# Antibody Fv design against a DUF3010 family protein from Photobacterium

Target: MKIFAVELKGNEAFLCLLSLNQGMFSIPDCRSQKLVLNNAFDNEQMRHFQKTFQKLVEDYQVEKVVIKTRETRGKQAGSAESFKMETAIQLIQDLDVAFISNADIKQKLKHNPLSIDFRGTGLRQFQENAFVAGYAFLSK

Starting Fv, numbered sequentially along each chain: VH: EVQLVESGGGLVQPGGSLRLSCAASGFTFSDYTMVWVRQAPGKGLEWVAFIIAVSSDTYYADTMKGRFTISRDNSKNTLYLQMNSLRAEDTAVYYCTRLIEFLQLLDVWGQGTLVTVSS VL: DIQMTQSPSSLSASVGDRVTITCSASSSVDDIYWYQQKPGKSPKPWIYRTSNLESGVPSRFSGSGSGTDFTLTISSLQPEDFATYYCQHIDGNSITFGQGTKVEIK

Every structure and binding effect described here is computed, not measured.

## 1. Light-chain Gly92Asp

Light-chain Gly92, in CDR-L3, only grazes target Asn21, Gln22 and Met24. The swap is expected to hurt badly, so the starting design remains the template. The variant has no reliable pose; possibly a charged side chain cannot fit where glycine lies so near the target.

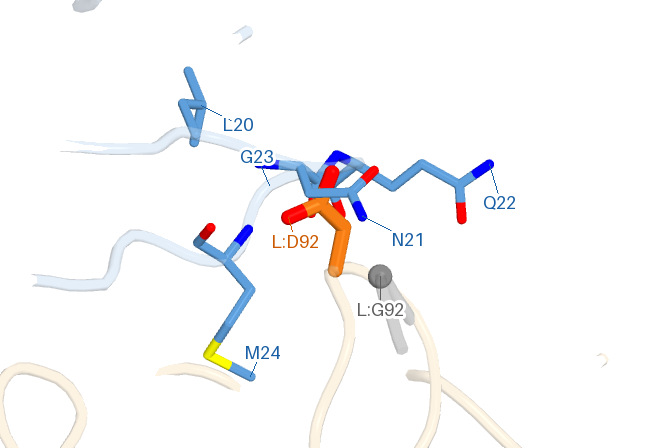
Light-chain Gly92Asp overlaid on the earlier pose near target Asn21, Gln22 and Met24, with the old residue gray, the new one orange and the target blue. Here and below, any dashes link polar atoms that lie close in one sampled model; the description keeps to bonds found in a majority of the models.

## 2. Heavy-chain Leu99Phe

Heavy-chain Leu99, in CDR-H3, rests against target Met24. Phenylalanine here is expected to hurt, and the template stays. No dependable pose emerges. Both residues are hydrophobic, so the ring's size or shape is the likelier problem.

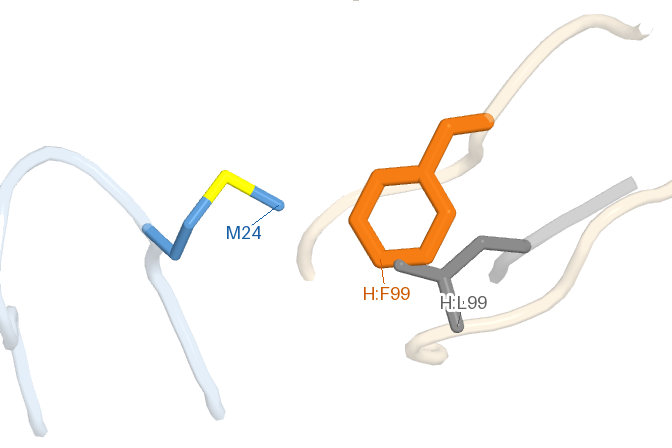
Heavy-chain Leu99Phe beside target Met24.

## 3. Heavy-chain Asp31Arg + Val54Ser

Heavy-chain Asp31, in CDR-H1, touches and hydrogen-bonds to target Ser115, while Val54, in CDR-H2, has no lasting contact. Together the swaps are expected to help, and both enter the template.

Arg31 still touches Ser115, now bonding through its own backbone, and Ser54 stays clear of the target. Light-chain Ile90 picks up target Met24, while heavy-chain Phe102 loses target Leu114. These changes do not clearly explain the gain, and neither swap can be credited alone.

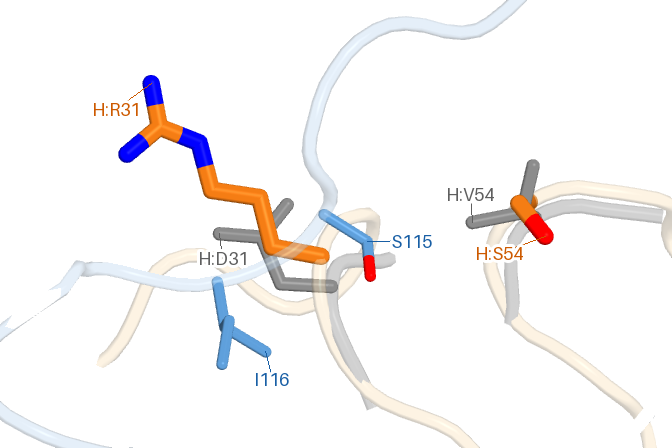
Heavy-chain Asp31Arg + Val54Ser with target Ser115 and Ile116.

## 4. Heavy-chain Glu101Asp

Heavy-chain Glu101, in CDR-H3, lies against target Met24 and Phe25 and hydrogen-bonds to the Phe25 backbone. Shortening it is expected to hurt a great deal, so the template keeps glutamate. The complex cannot be placed with confidence. Perhaps the shorter acid struggles to reach that backbone in this template.

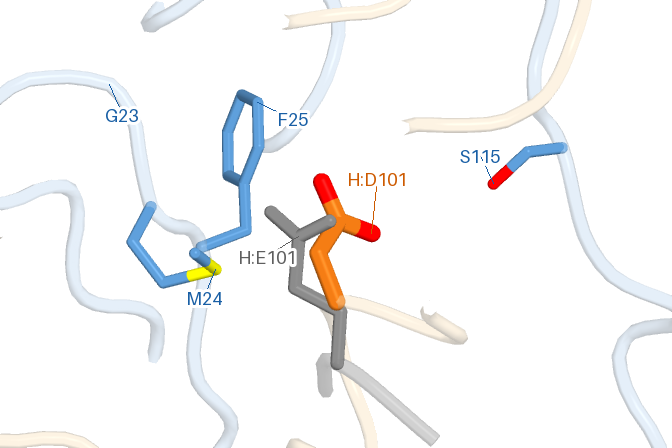
Heavy-chain Glu101Asp near target Met24 and Phe25.

## 5. Heavy-chain Phe102Leu

Heavy-chain Phe102, in CDR-H3, fills a hydrophobic patch formed by target Leu18, Phe25, Ile27, Ile116, Phe131 and Tyr135, and makes a backbone-to-backbone hydrogen bond with Ile27. Leucine is expected to hurt severely and is not kept. No trustworthy pose results, which suggests that this template depends on the ring to seat the loop.

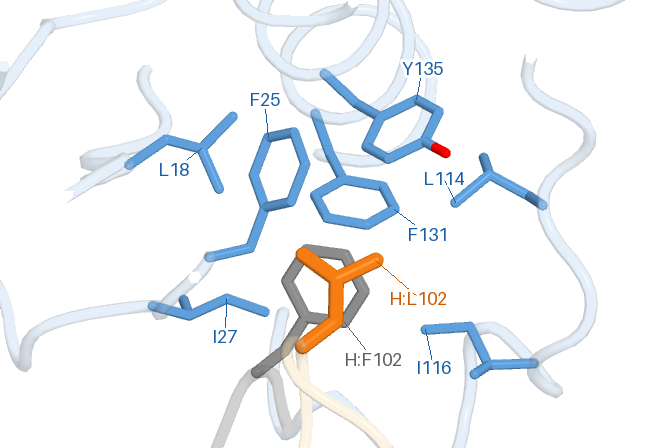
Heavy-chain Phe102Leu among target Leu18, Phe25, Ile27, Ile116, Phe131 and Tyr135.

## 6. Light-chain Asp31Phe

Light-chain Asp31, in CDR-L1, just brushes target Pro28 and Asp29. This swap is expected to help and joins the template.

Phe31 lies against Asp29, plausibly replacing repulsion between acids with useful packing. Heavy-chain Arg31 gains target Pro113, and heavy-chain Tyr32 touches target Ser115 and bonds to its backbone. Meanwhile, heavy-chain Phe102 loses its backbone bond to target Ile27, and light-chain Asp30 its salt bridge to target Lys2, so the effects spread well beyond the swap.

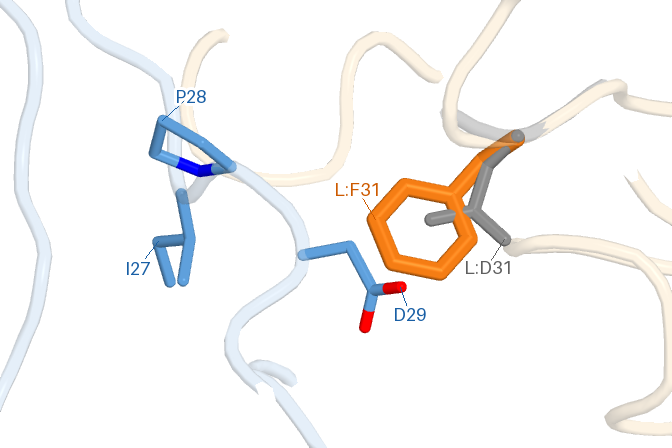
Light-chain Asp31Phe near target Pro28 and Asp29, with the old binder overlaid on the new pose.

## 7. Heavy-chain Phe50Trp

Heavy-chain Phe50, in CDR-H2, presses on target Met24. Enlarging it is expected to hurt, and the template is unchanged. Trp50 touches the same methionine and reaches nothing new, so the contacts leave the loss unexplained.

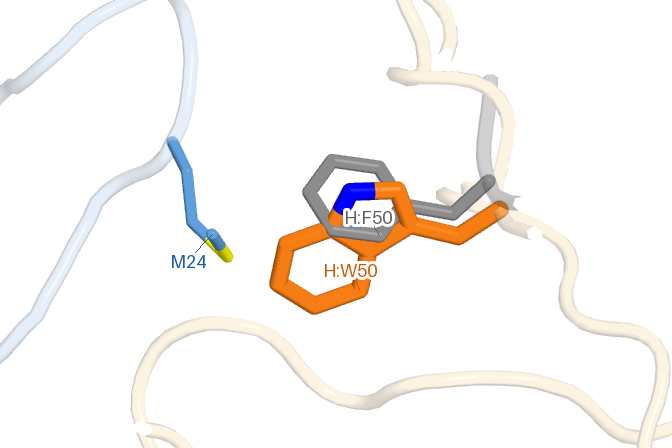
Heavy-chain Phe50Trp beside target Met24.

## 8. Heavy-chain Ser54Lys + Leu99Lys

Heavy-chain Ser54 makes no persistent contact, and Leu99 sits against target Met24. The pair is expected to hurt substantially, and neither swap is kept.

Lys54 skims target Asn112 and Lys99 still meets Met24, but the pose moves. Heavy-chain Glu101 loses Met24, heavy-chain Phe102 loses target Ser26, and light-chain Asn93 no longer bonds to target Gln22. A charge beside the nonpolar methionine is a plausible cause, though Lys54 may share the blame.

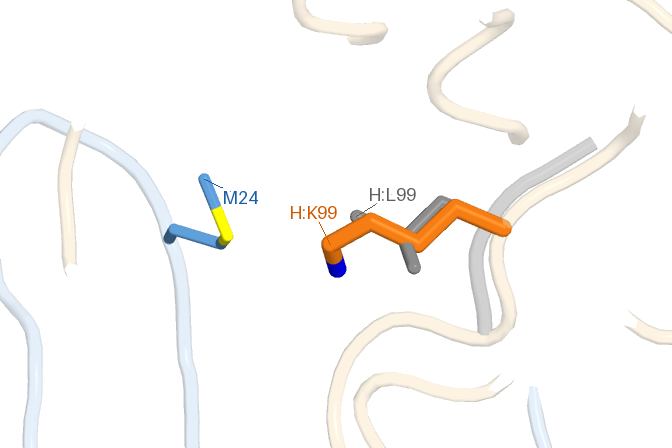
Heavy-chain Leu99Lys beside target Met24.

## 9. Heavy-chain Leu103Asp

Heavy-chain Leu103, in CDR-H3, covers target Gly120 and Thr121. Aspartate is expected to hurt sharply, so leucine stays. The variant finds no convincing pose, probably because the carboxylate would have to shed water with no positive partner to compensate.

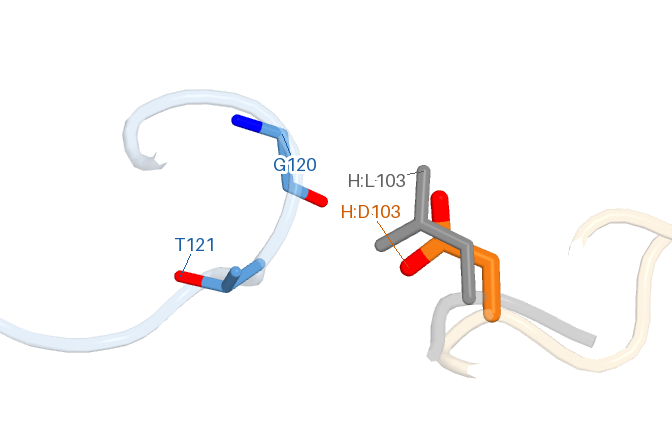
Heavy-chain Leu103Asp near target Gly120 and Thr121.

## 10. Heavy-chain Phe102Leu

In the current template, heavy-chain Phe102 contacts target Leu18, Phe25, Ser26, Ile27, Leu114, Ile116, Phe131 and Tyr135. Here leucine is expected to help, and it is carried forward.

Leu102 retains Phe25, Ile27, Ile116, Phe131 and Tyr135. Light-chain Tyr48 gains target Gly120, and light-chain Arg49 bonds to the target Thr121 backbone. Heavy-chain Tyr32 loses its bond to the target Ser115 backbone, and heavy-chain Ile100 loses Ile116. The smaller side chain may let the light chain settle closer. Only light-chain Asp31Phe separates this design from design 5, so that swap apparently changes what position 102 can accept.

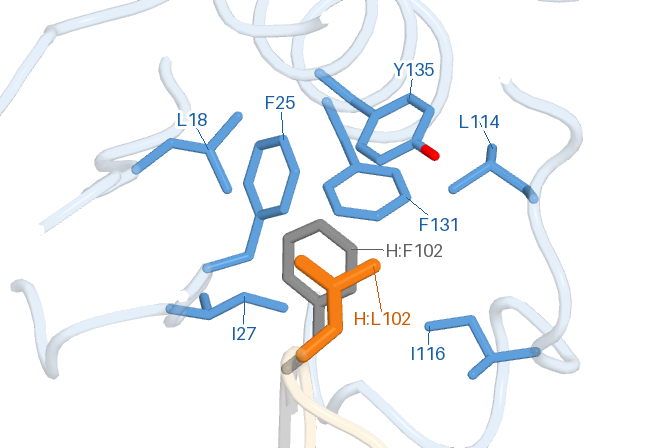
Heavy-chain Phe102Leu among target Phe25, Ile27, Ile116, Phe131 and Tyr135.

## 11. Heavy-chain Arg31Asp + Leu102Phe

Heavy-chain Arg31 touches target Pro113, and Leu102 occupies the hydrophobic patch. Restoring both starting residues is expected to hurt, so the template stands.

Asp31 contacts target Ser115, and Phe102 regains target Leu18 and Leu114. Broader contact evidently does not guarantee a better design. Design 10 suggests that the ring contributes to the loss, while Asp31's share is unknown.

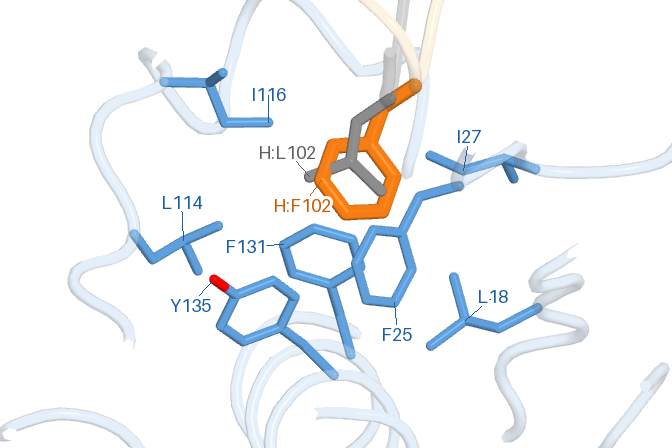
Heavy-chain Leu102Phe among target Leu18, Phe25, Leu114, Phe131 and Tyr135.

## 12. Heavy-chain Glu101Met

Heavy-chain Glu101 still touches target Met24 and Phe25 and bonds to the Phe25 backbone. Methionine is expected to hurt heavily and is dropped.

Met101 lies against target Gly23, Met24 and Phe25, but the hydrogen bond disappears. Heavy-chain Ile52 also loses Met24, and heavy-chain Gln104 loses target Ser26. The target's backbone likely needs a polar partner here, which extra packing cannot replace.

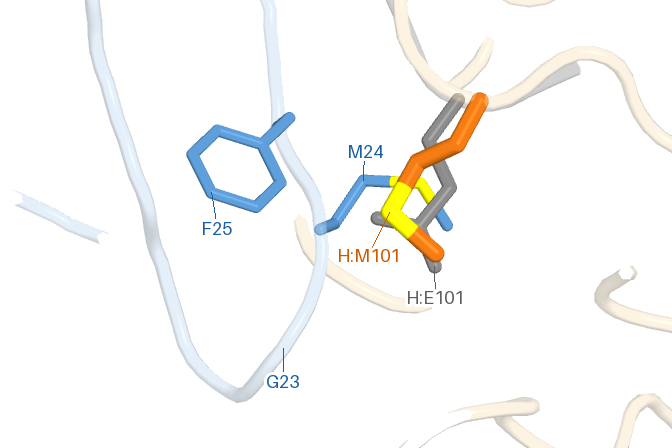
Heavy-chain Glu101Met with target Gly23, Met24 and Phe25.

## 13. Heavy-chain Glu101Asp

The starting point is again heavy-chain Glu101, against target Met24 and bonded to the Phe25 backbone. In this setting aspartate is expected to help, and the template takes it.

Asp101 preserves the packing and the hydrogen bond, although heavy-chain Tyr59 no longer packs against target Gln22, nor heavy-chain Gln104 against target Ser26. A shorter acid may give up less flexibility to make the same bond. Light-chain Phe31 and heavy-chain Leu102, both absent in design 4, may be what brings it within reach.

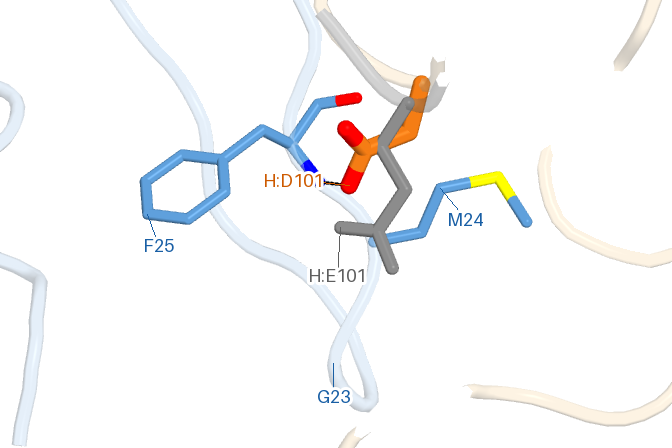
Heavy-chain Glu101Asp with target Gly23, Met24 and Phe25.

## 14. Heavy-chain Tyr32Ala + light-chain Arg49Gln

Heavy-chain Tyr32, in CDR-H1, hydrogen-bonds to target Ser115. Light-chain Arg49, in CDR-L2, touches target Ile27 and Thr121 and bonds to both backbones. Replacing them is expected to hurt greatly, so both remain.

No credible pose is found. Alanine lacks the hydroxyl, and glutamine lacks arginine's reach and charge, but either loss or both could be responsible.

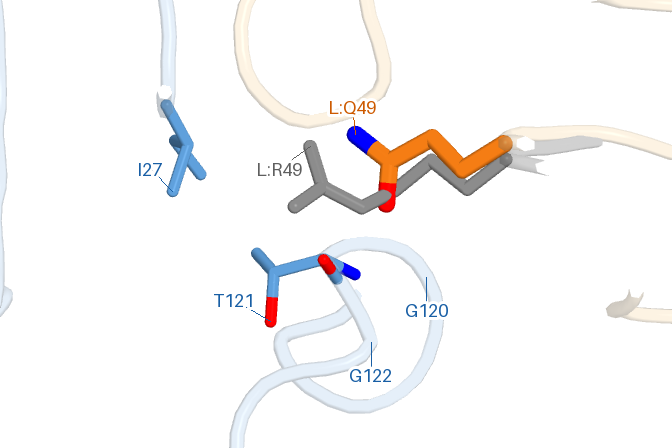
Light-chain Arg49Gln overlaid on the earlier pose near target Ile27 and Thr121.

## 15. Heavy-chain Phe50Trp

Heavy-chain Phe50 continues to rest on target Met24. Tryptophan is expected to make little difference, and the template keeps phenylalanine.

Trp50 holds the same contact, while heavy-chain Tyr32 adds packing with target Ser115 and heavy-chain Leu103 with target Ile116. The larger ring seems better tolerated than in design 7, but offers no advantage.

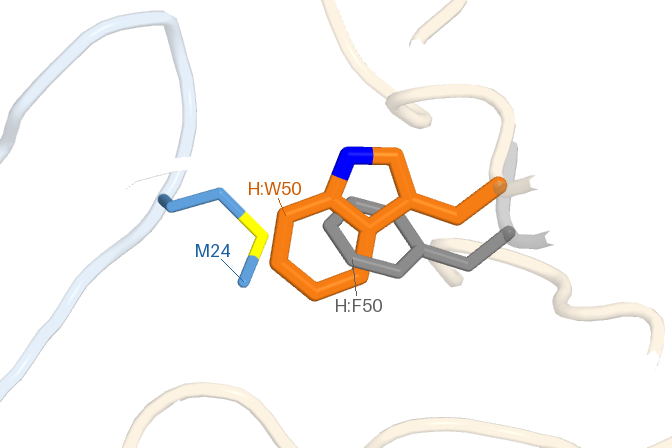
Heavy-chain Phe50Trp beside target Met24.

## 16. Heavy-chain Leu103Ile

Heavy-chain Leu103 lies over target Gly120 and Thr121. The swap is expected to neither help nor hurt appreciably, so leucine stays.

Ile103 only grazes those residues and target Ile116. Heavy-chain Ile100 gains Ile116, heavy-chain Leu102 loses target Tyr135, and heavy-chain Tyr32 now touches target Ser115 and bonds to its backbone instead. Taken with design 9, this suggests that nonpolar character matters more here than exact shape.

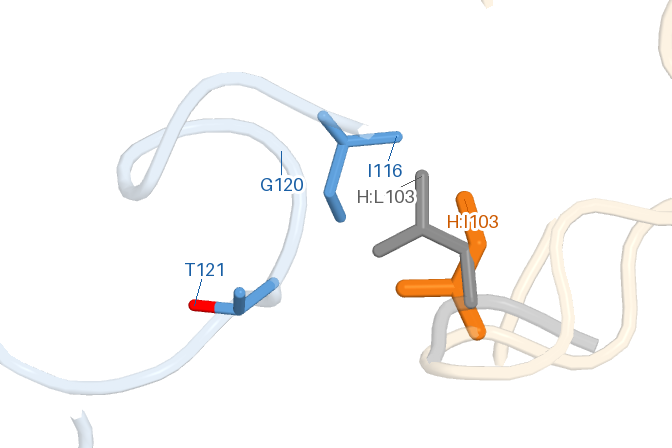
Heavy-chain Leu103Ile near target Ile116, Gly120 and Thr121.

## The final design and what the target favors

Design 13 is the best overall: VH: EVQLVESGGGLVQPGGSLRLSCAASGFTFSRYTMVWVRQAPGKGLEWVAFIIASSSDTYYADTMKGRFTISRDNSKNTLYLQMNSLRAEDTAVYYCTRLIDLLQLLDVWGQGTLVTVSS VL: DIQMTQSPSSLSASVGDRVTITCSASSSVDFIYWYQQKPGKSPKPWIYRTSNLESGVPSRFSGSGSGTDFTLTISSLQPEDFATYYCQHIDGNSITFGQGTKVEIK

It carries heavy-chain Asp31Arg + Val54Ser + Glu101Asp + Phe102Leu and light-chain Asp31Phe. It is predicted to be far better than the start, with moderate confidence in the modelled interface.

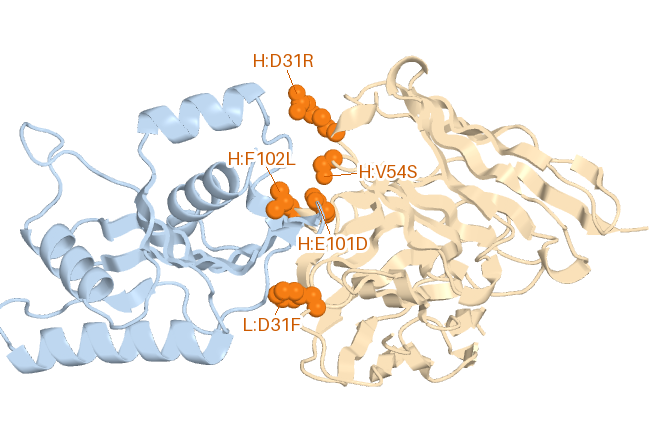
The final complex, with the target pale blue, the binder pale orange and the side chains that differ from the start as orange spheres.

The predictions favor a hydrophobic center supported by hydrogen bonds to the target's backbone. Heavy-chain position 102 fills the patch around target Phe25, Ile27, Ile116, Phe131 and Tyr135, and position 101 needs an acid that reaches the Phe25 backbone. Leucine and aspartate are preferred there, but only in templates that already carry light-chain Phe31 against target Asp29.

Target Met24 suits heavy-chain Phe50 and Leu99, and heavy-chain position 103 accepts leucine or isoleucine near target Gly120 and Thr121. Heavy-chain Tyr32 and light-chain Arg49 look worth keeping as polar anchors, though they were only tested together. Heavy-chain Arg31 and Ser54 likewise earn only joint credit.

The predictions argue against aspartate at light-chain 92 or heavy-chain 103, methionine at heavy-chain 101, lysines at heavy-chain 54 and 99 together, and extra bulk around target Met24.